# Fitting an antibody to a BolA/IbaG protein

An arginine projects from a helix of this target, offering a positive charge, several hydrogen-bond donors and a long stalk to pack against. The target is a BolA/IbaG family iron-sulfur metabolism protein from Gammaproteobacteria, and the binder is an antibody Fv.

Target sequence: MHPNEVKKLLSAQIQCEHIEVFGEDQRHYEAILVSDEFSGKMKIKRHRMIYQALGDHMIADIHALSIKAYTPEEFQKLKQQD

Starting binder: VH: QVQLVQSGAEVKKPGASVKVSCKASGYTSIVDVVNWVRQAPGQGLEWMGWIFPIAGMTNYAQKVQGRVTMTADTSTSTAYMDLRSLRSDDTAVYYCARHIIKNTGEEEWVWGQGTTVTVSS VL: DIVMTQTPLSLSVTPGQPASISCKSSQSLLDDNGDSDLYWYLQKPGQPPQLLIYKASKRASGVPDRFSGSGSGTDFTLKISRVEAEDVGIYYCMQDKQDPLTFGQGTKVEIK

In silico complex, binder last:
């Protein structure tokens, strides 16, 4: 599956301030999501939201996904750290 | 509808290991979080940890950290909990459980039937 | 760890009468959506727990409407408007706000 299609699937379900999806080989993907919808949620809950948004595609079409899920505040703090 | 079918009862001696299986029937894969919870005789429920197979993540309760390993085989839709260095206070019924959130926002918690593990000298 | 405290620990009820069980958490269970990550279970003898209420107040599928949950944050109540013989067992509250998942001590409900 093209990374832009993965990005479309995620964006349709999770309102993101920022989202990037990488997957040159169209098999191993990395996704960076920045969303207020992650506020107050543990890492596991954020990851479950993302895998649920992908649904059956996660097994059939994507295979491997590395996720970085931030609130806007968390993402801003990361950019201020070297 | 998801059902979780666990392996049969086990009797072990202190110092041994036990590996409990939890198979999702009617589905092709276990990819979302599987929790493991145990219940000693006449006692309440105690969370042992979870495995998130598709994410490659685990988290174990502090009480069993270092003695437990949770794994999954997605090809057989089976999760496993391996508890080592058994003690008499590990005698319990061991449950696997899945939290399912549907598209409507409706939630389910599906529990296996339980596996009795008895640790005695 | 979030400590979950149930009261009473045992309850003997005349059939057809109401029952009420309290659960208190040592920390707020509120999420950013205003939902509380509080769940109620019934465990009948020899069976695994079965879900009654999710998010403090929402009935699980197939659960009769005589069961209701209320409360928010740290104080929660499960009510059974008219207790029936099939309601006998041990009731647990559980929080899913943070790891470790923790349960109340349980409330045993019996018929007089």
């Amino acid at each position: 599956m093209h990374p832009n299609e993965v990005k479309k699937l995620l964006s349709a379900q999770i309102q993101c301030e920022h989202i990037e999806v990488f997957g040159e080989d169209q098999r191993h993907y990395e996704a960076i999501l920045v969303s207020d919808e992650f506020s107050g949620k543990m890492k596991i809950k954020r990851h479950r939201m993302i895998y649920q948004a992908l649904g059956d595609h996660m097994i059939a079409d994507i295979h491997a996904l590395s996720i970085k899920a931030y609130t806007p505040e968390e993402f801003q703090k990361l950019k201020q750290q070297d | 509808q998801v059902q979780l079918v666990q392996s049969g009862a086990e009797v072990k001696k202190p110092g041994a290991s036990v590996k409990v299986s939890c198979k999702a029937s009617g589905y092709t894969s276990i990819v979302d979080v599987v929790n493991w919870v145990r219940q000693a005789p006449g006692q309440g429920l105690e969370w042992m940890g979870w495995i998130f197979p598709i994410a490659g993540m685990t988290n174990y309760a502090q009480k069993v950290q270092g003695r437990v390993t949770m794994t999954a085989d997605t090809s057989t839709s089976t999760a496993y909990m391996d508890l080592r260095s058994l003690r008499s206070d590990d005698t319990a019924v061991y449950y696997c459980a899945r939290h399912i959130i549907k598209n409507t926002g409706e939630e389910e918690w599906v529990w296996g039937q339980g596996t009795t593990v008895t640790v005695s000298s | 760890d979030i400590v979950m405290t149930q009261t009473p620990l045992s309850l003997s009820v005349t059939p057809g009468q109401p029952a009420s069980i309290s659960c208190k958490s040592s920390q707020s269970l509120l999420d950013d959506n205003g939902d509380s990550d509080l769940y109620w279970y019934l465990q009948k003898p020899g069976q695994p727990p079965q879900l009654l209420i999710y998010k403090a107040s929402k009935r699980a599928s197939g659960v009769p409407d005589r069961f209701s949950g209320s409360g928010s944050g740290t104080d929660f109540t499960l009510k059974i408007s008219r207790v029936e013989a099939e309601d006998v067992g041990i009731y647990y509250c559980m929080q899913d706000k943070q790891d470790p998942l923790t349960f109340g001590q349980g409330t045993k409900v019996e018929i007089k």

Binder residues are labelled HC (heavy chain) or LC (light chain), unlabelled residues belong to the target, and numbering runs sequentially along each chain. Each variant is compared with the template, the best design so far. All structures and binding effects here are computed, and would need confirming by experiment.

## 1. HC D32S

Q: Does the antibody bind better with HC D32S?

A: No, it is predicted to bind far worse. HC Asp32, in CDR-H1, forms a salt bridge with Arg48. Serine is shorter and neutral, and the variant has no reliable binding pose, plausibly because that charge pairing is gone.

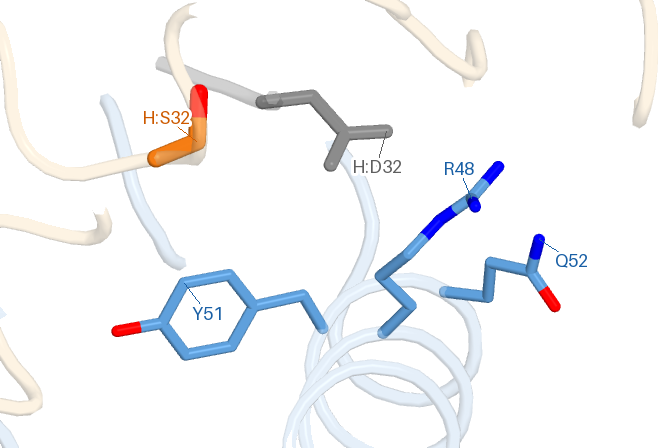
HC D32S, with the old side chain in gray, the new one in orange, and target Arg48, Tyr51 and Gln52 in blue. Dashes in these pictures mark polar contacts in a single prediction; the discussion ignores those that don't recur across predictions.

## 2. HC F52I

Q: Should we expect HC F52I to weaken binding?

A: Yes, the predicted loss is large. HC Phe52, in CDR-H2, nestles against Ile44, His47, Arg48 and Tyr51. With isoleucine, no convincing complex forms. Although hydrophobic, a branched side chain probably cannot cover this patch as a flat ring does.

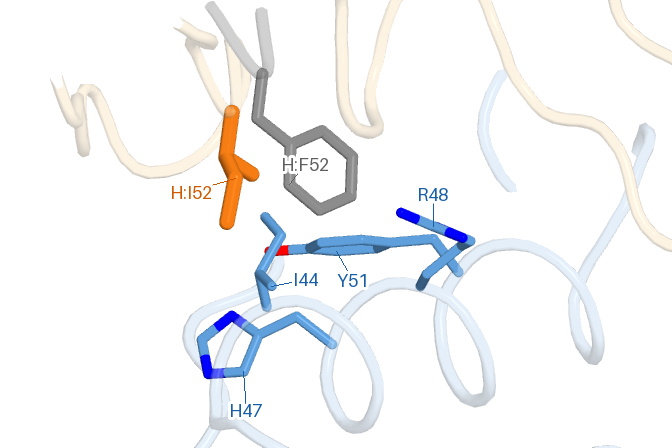
HC F52I beside target Ile44, His47, Arg48 and Tyr51.

## 3. HC D32L

Q: HC D32L: good idea or bad idea for binding?

A: Bad idea; predicted binding drops sharply. Leucine roughly matches aspartate's shape but has no charge to offer Arg48. The binding pose becomes uncertain, suggesting that shape alone is insufficient here.

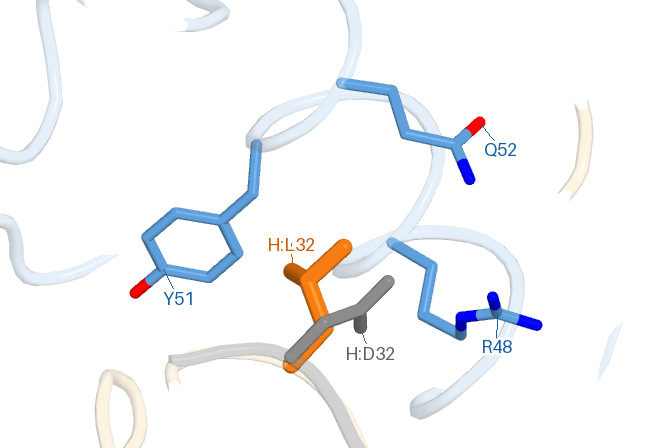
HC D32L laid onto the template's pose, near target Arg48, Tyr51 and Gln52.

## 4. HC F52A

Q: Does HC F52A improve binding?

A: No, the prediction is far worse. Alanine leaves only a methyl group where the ring meets the target's helix, and the antibody finds no settled position. Lost packing is the likely cause.

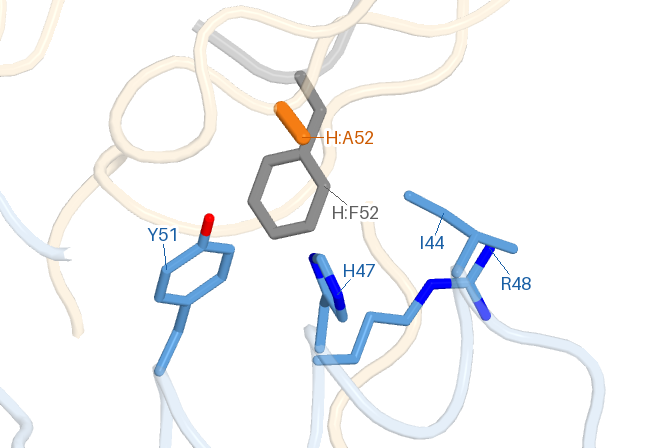
HC F52A with target Ile44, His47, Arg48 and Tyr51.

## 5. HC D32K

Q: Should HC D32K bind worse than the template?

A: Yes, it is expected to bind far worse. Lysine reverses the charge facing Arg48, presumably turning attraction into repulsion, though there is no trustworthy pose in which to check.

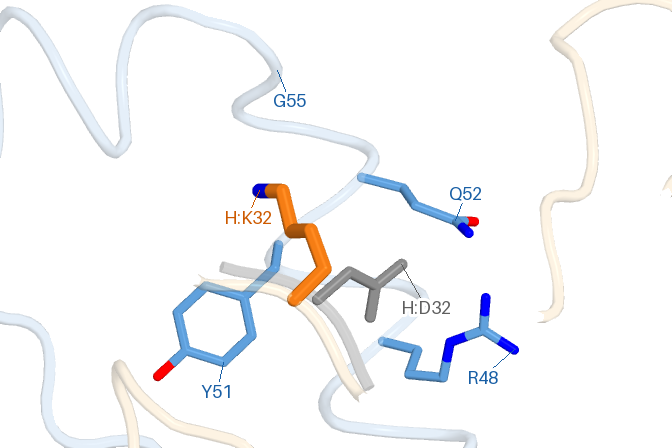
HC D32K overlaid on the template's pose, with target Arg48, Tyr51, Gln52 and Gly55.

## 6. HC W50K

Q: Is HC W50K a good or a bad move for binding?

A: A bad one; computed binding falls steeply. HC Trp50, in CDR-H2, rests against Ile44, while the lysine variant cannot be placed with confidence. A flexible, charged side chain is probably poor cover for that hydrophobic spot.

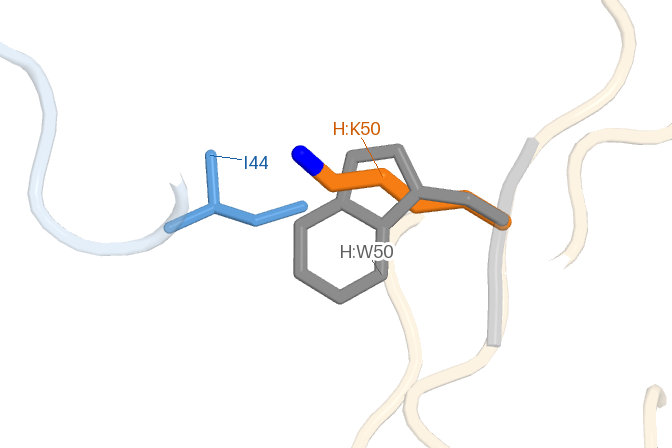
HC W50K laid onto the template's pose, beside target Ile44.

## 7. LC D32S

Q: Does the antibody bind better with LC D32S?

A: Yes, it is predicted to bind better. LC Asp32, in CDR-L1, touches Ser39 and hydrogen-bonds to the Gly40 backbone. Serine keeps the Ser39 contact and bonds instead to the Ser39 backbone and to Lys41. Its small hydroxyl can both donate and accept hydrogen bonds, which may suit this target loop. This variant becomes the template.

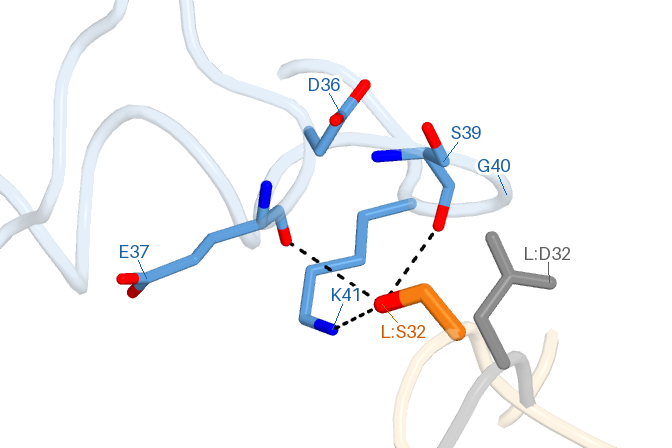
LC D32S alongside target Glu37, Ser39, Gly40 and Lys41.

## 8. LC D96N

Q: Would LC D96N bind less well than the template?

A: No, the prediction is about the same. In the template, LC Asp96 of CDR-L3 holds Lys45 through a salt bridge and a backbone hydrogen bond. Asparagine keeps only the latter, while LC Lys97 gains a backbone bond to Lys45 that may compensate. The template stays.

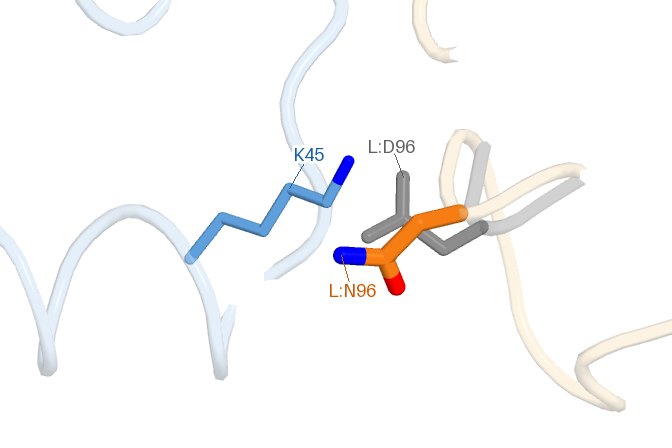
LC D96N next to target Lys45.

## 9. HC A55I

Q: HC A55I: good or bad for binding?

A: Bad; modelled binding drops a long way. HC Ala55, in CDR-H2, sets its methyl against Tyr51. Isoleucine yields no dependable pose, which suggests there is little spare room beside that ring.

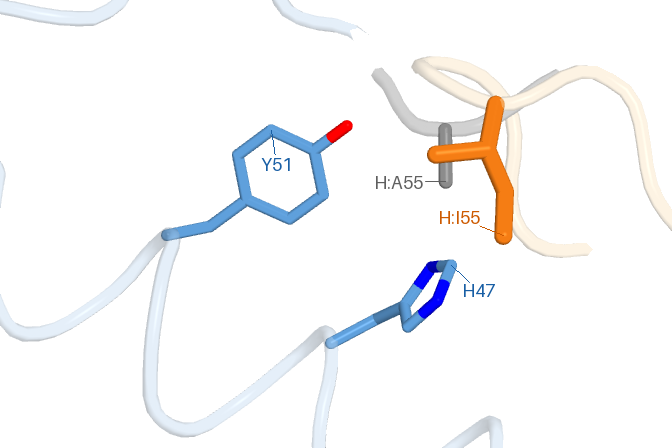
HC A55I near target His47 and Tyr51.

## 10. HC D32Q

Q: Is binding stronger with HC D32Q?

A: No, it is predicted to be weaker. The Arg48 salt bridge disappears, and glutamine makes no lasting target contact. HC His99 also loses its backbone hydrogen bond to Arg48. A neutral amide seems unable to stand in for the acid.

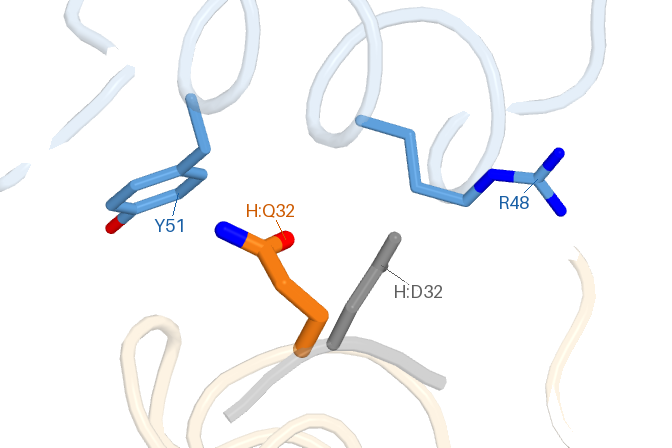
HC D32Q with target Arg48 and Tyr51.

## 11. HC A55F

Q: Should we expect weaker binding from HC A55F?

A: Yes, the prediction is much weaker. Phenylalanine could in principle stack on Tyr51, but replacing alanine's compact contact leaves the complex poorly defined. Crowding is again a likely explanation.

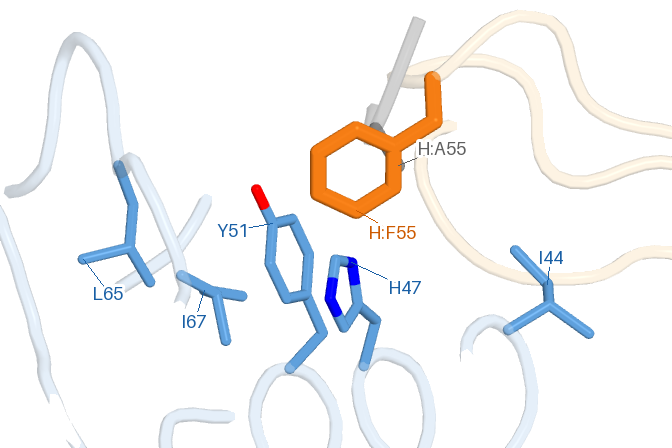
HC A55F with target Ile44, His47, Tyr51, Leu65 and Ile67.

## 12. HC V33F

Q: Is HC V33F a good idea or a bad one?

A: A bad one; predicted affinity plunges. HC Val33, in CDR-H1, fits against Ile44 and Arg48. Phenylalanine gives no credible binding arrangement, probably because its ring overfills that space.

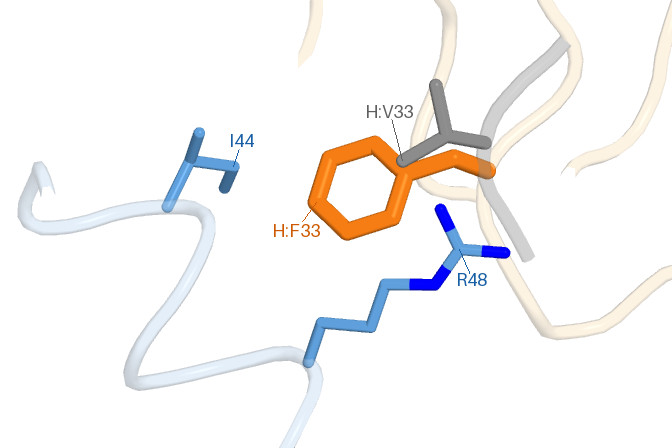
HC V33F beside target Ile44 and Arg48.

## 13. HC A55Y

Q: Does HC A55Y give a better binder?

A: No, it is computed to be far worse. Tyrosine replaces the small Tyr51 contact with a hydroxyl-bearing ring, and no firm pose emerges. Branched and aromatic replacements fare alike, pointing to size as the problem.

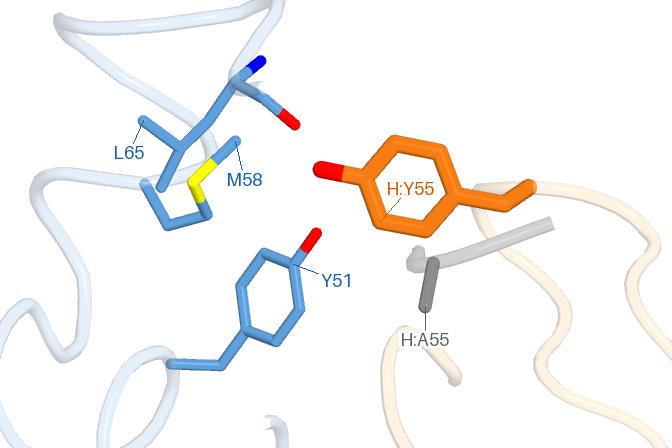
HC A55Y overlaid on the template's pose, with target Tyr51, Met58 and Leu65.

## 14. HC I101Y

Q: Should HC I101Y bind worse than the template?

A: Yes, it is predicted to bind worse. HC Ile101, in CDR-H3, hydrogen-bonds to Gln52 through its backbone, whereas tyrosine only grazes that residue. The bulkier side chain may nudge the backbone out of bonding position.

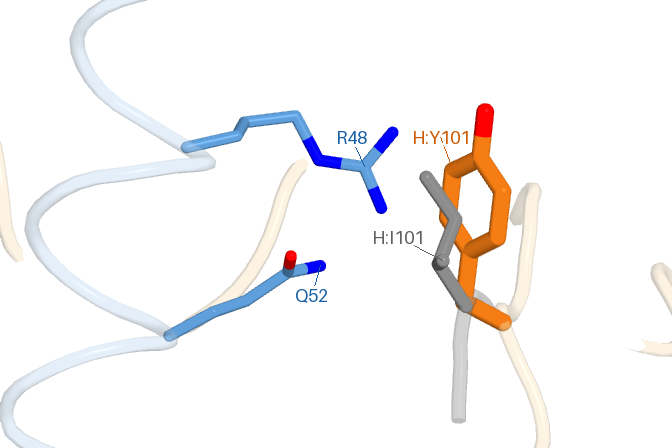
HC I101Y near target Arg48 and Gln52.

## 15. HC N103P

Q: HC N103P: good idea or bad idea for binding?

A: Good idea; predicted affinity rises greatly. Asparagine and proline at this CDR-H3 position both merely brush Gln52, so local contacts do not explain the gain.

The changes lie elsewhere. HC Ile30 takes over the Ile59 contact from HC Val31, which now lies against Tyr51 and makes a backbone hydrogen bond to Arg48. HC Asp32 loses its Arg48 salt bridge, and LC Ser32 loses its bond to the Ser39 backbone. Proline restricts the backbone and may favor a loop shape that reseats neighboring CDR-H1. This variant becomes the template.

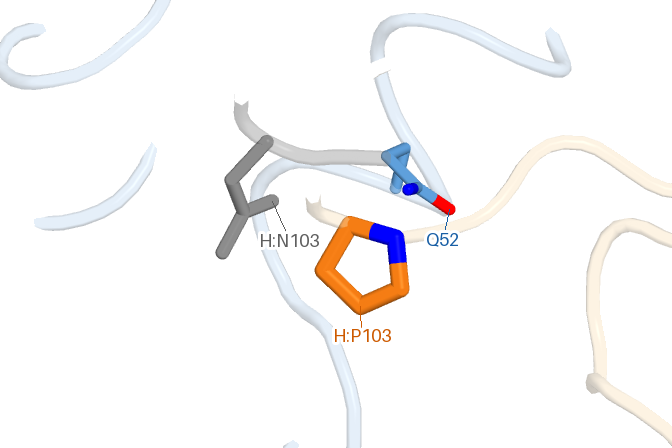
HC N103P beside target Gln52.

## 16. LC D96E

Q: Does the antibody bind better with LC D96E?

A: No, predicted binding is about the same. Glutamate preserves both the salt bridge and the backbone hydrogen bond to Lys45, whose flexible side chain probably accommodates the extra length. The template stays.

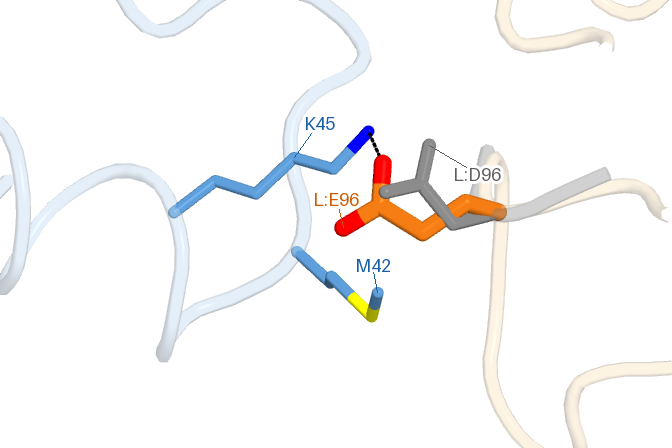
LC D96E with target Met42 and Lys45.

## What this target wants

The best design carries LC D32S + HC N103P. It has a confidently modelled interface and is predicted to bind far better than the start.

Final binder: VH: QVQLVQSGAEVKKPGASVKVSCKASGYTSIVDVVNWVRQAPGQGLEWMGWIFPIAGMTNYAQKVQGRVTMTADTSTSTAYMDLRSLRSDDTAVYYCARHIIKPTGEEEWVWGQGTTVTVSS VL: DIVMTQTPLSLSVTPGQPASISCKSSQSLLDSNGDSDLYWYLQKPGQPPQLLIYKASKRASGVPDRFSGSGSGTDFTLKISRVEAEDVGIYYCMQDKQDPLTFGQGTKVEIK

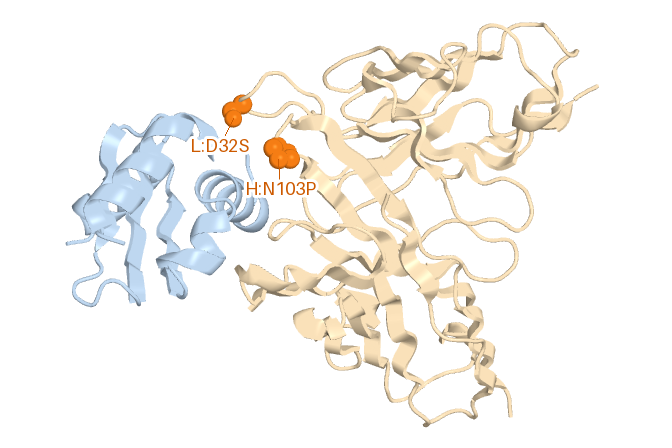
The final complex, with the target in pale blue, the binder in pale orange and the substituted side chains as orange spheres.

The predictions favor a closely fitted hydrophobic surface over Ile44, His47, Arg48 and Tyr51. That means aromatic rings at HC Trp50 and HC Phe52, with compact neighbors at HC Val33 and HC Ala55.

Arg48 is best served by hydrogen-bond partners, here HC His99 and the HC Val31 backbone. HC Asp32 outperforms every replacement tried, but those comparisons precede HC N103P. Its salt bridge is absent from the final model, so its importance there is untested. Proline is favored at HC 103, probably for loop shape.

On the light chain, the small, polar LC Ser32 suits the loop around Ser39, while LC Asp37 and LC Asp96 pair with Lys45. LC 96 also accepts asparagine or glutamate, with its backbone bond intact.

The predictions argue against removing the central aromatic rings, adding bulk at HC 33, HC 55 or HC 101, and putting a positive charge opposite Arg48.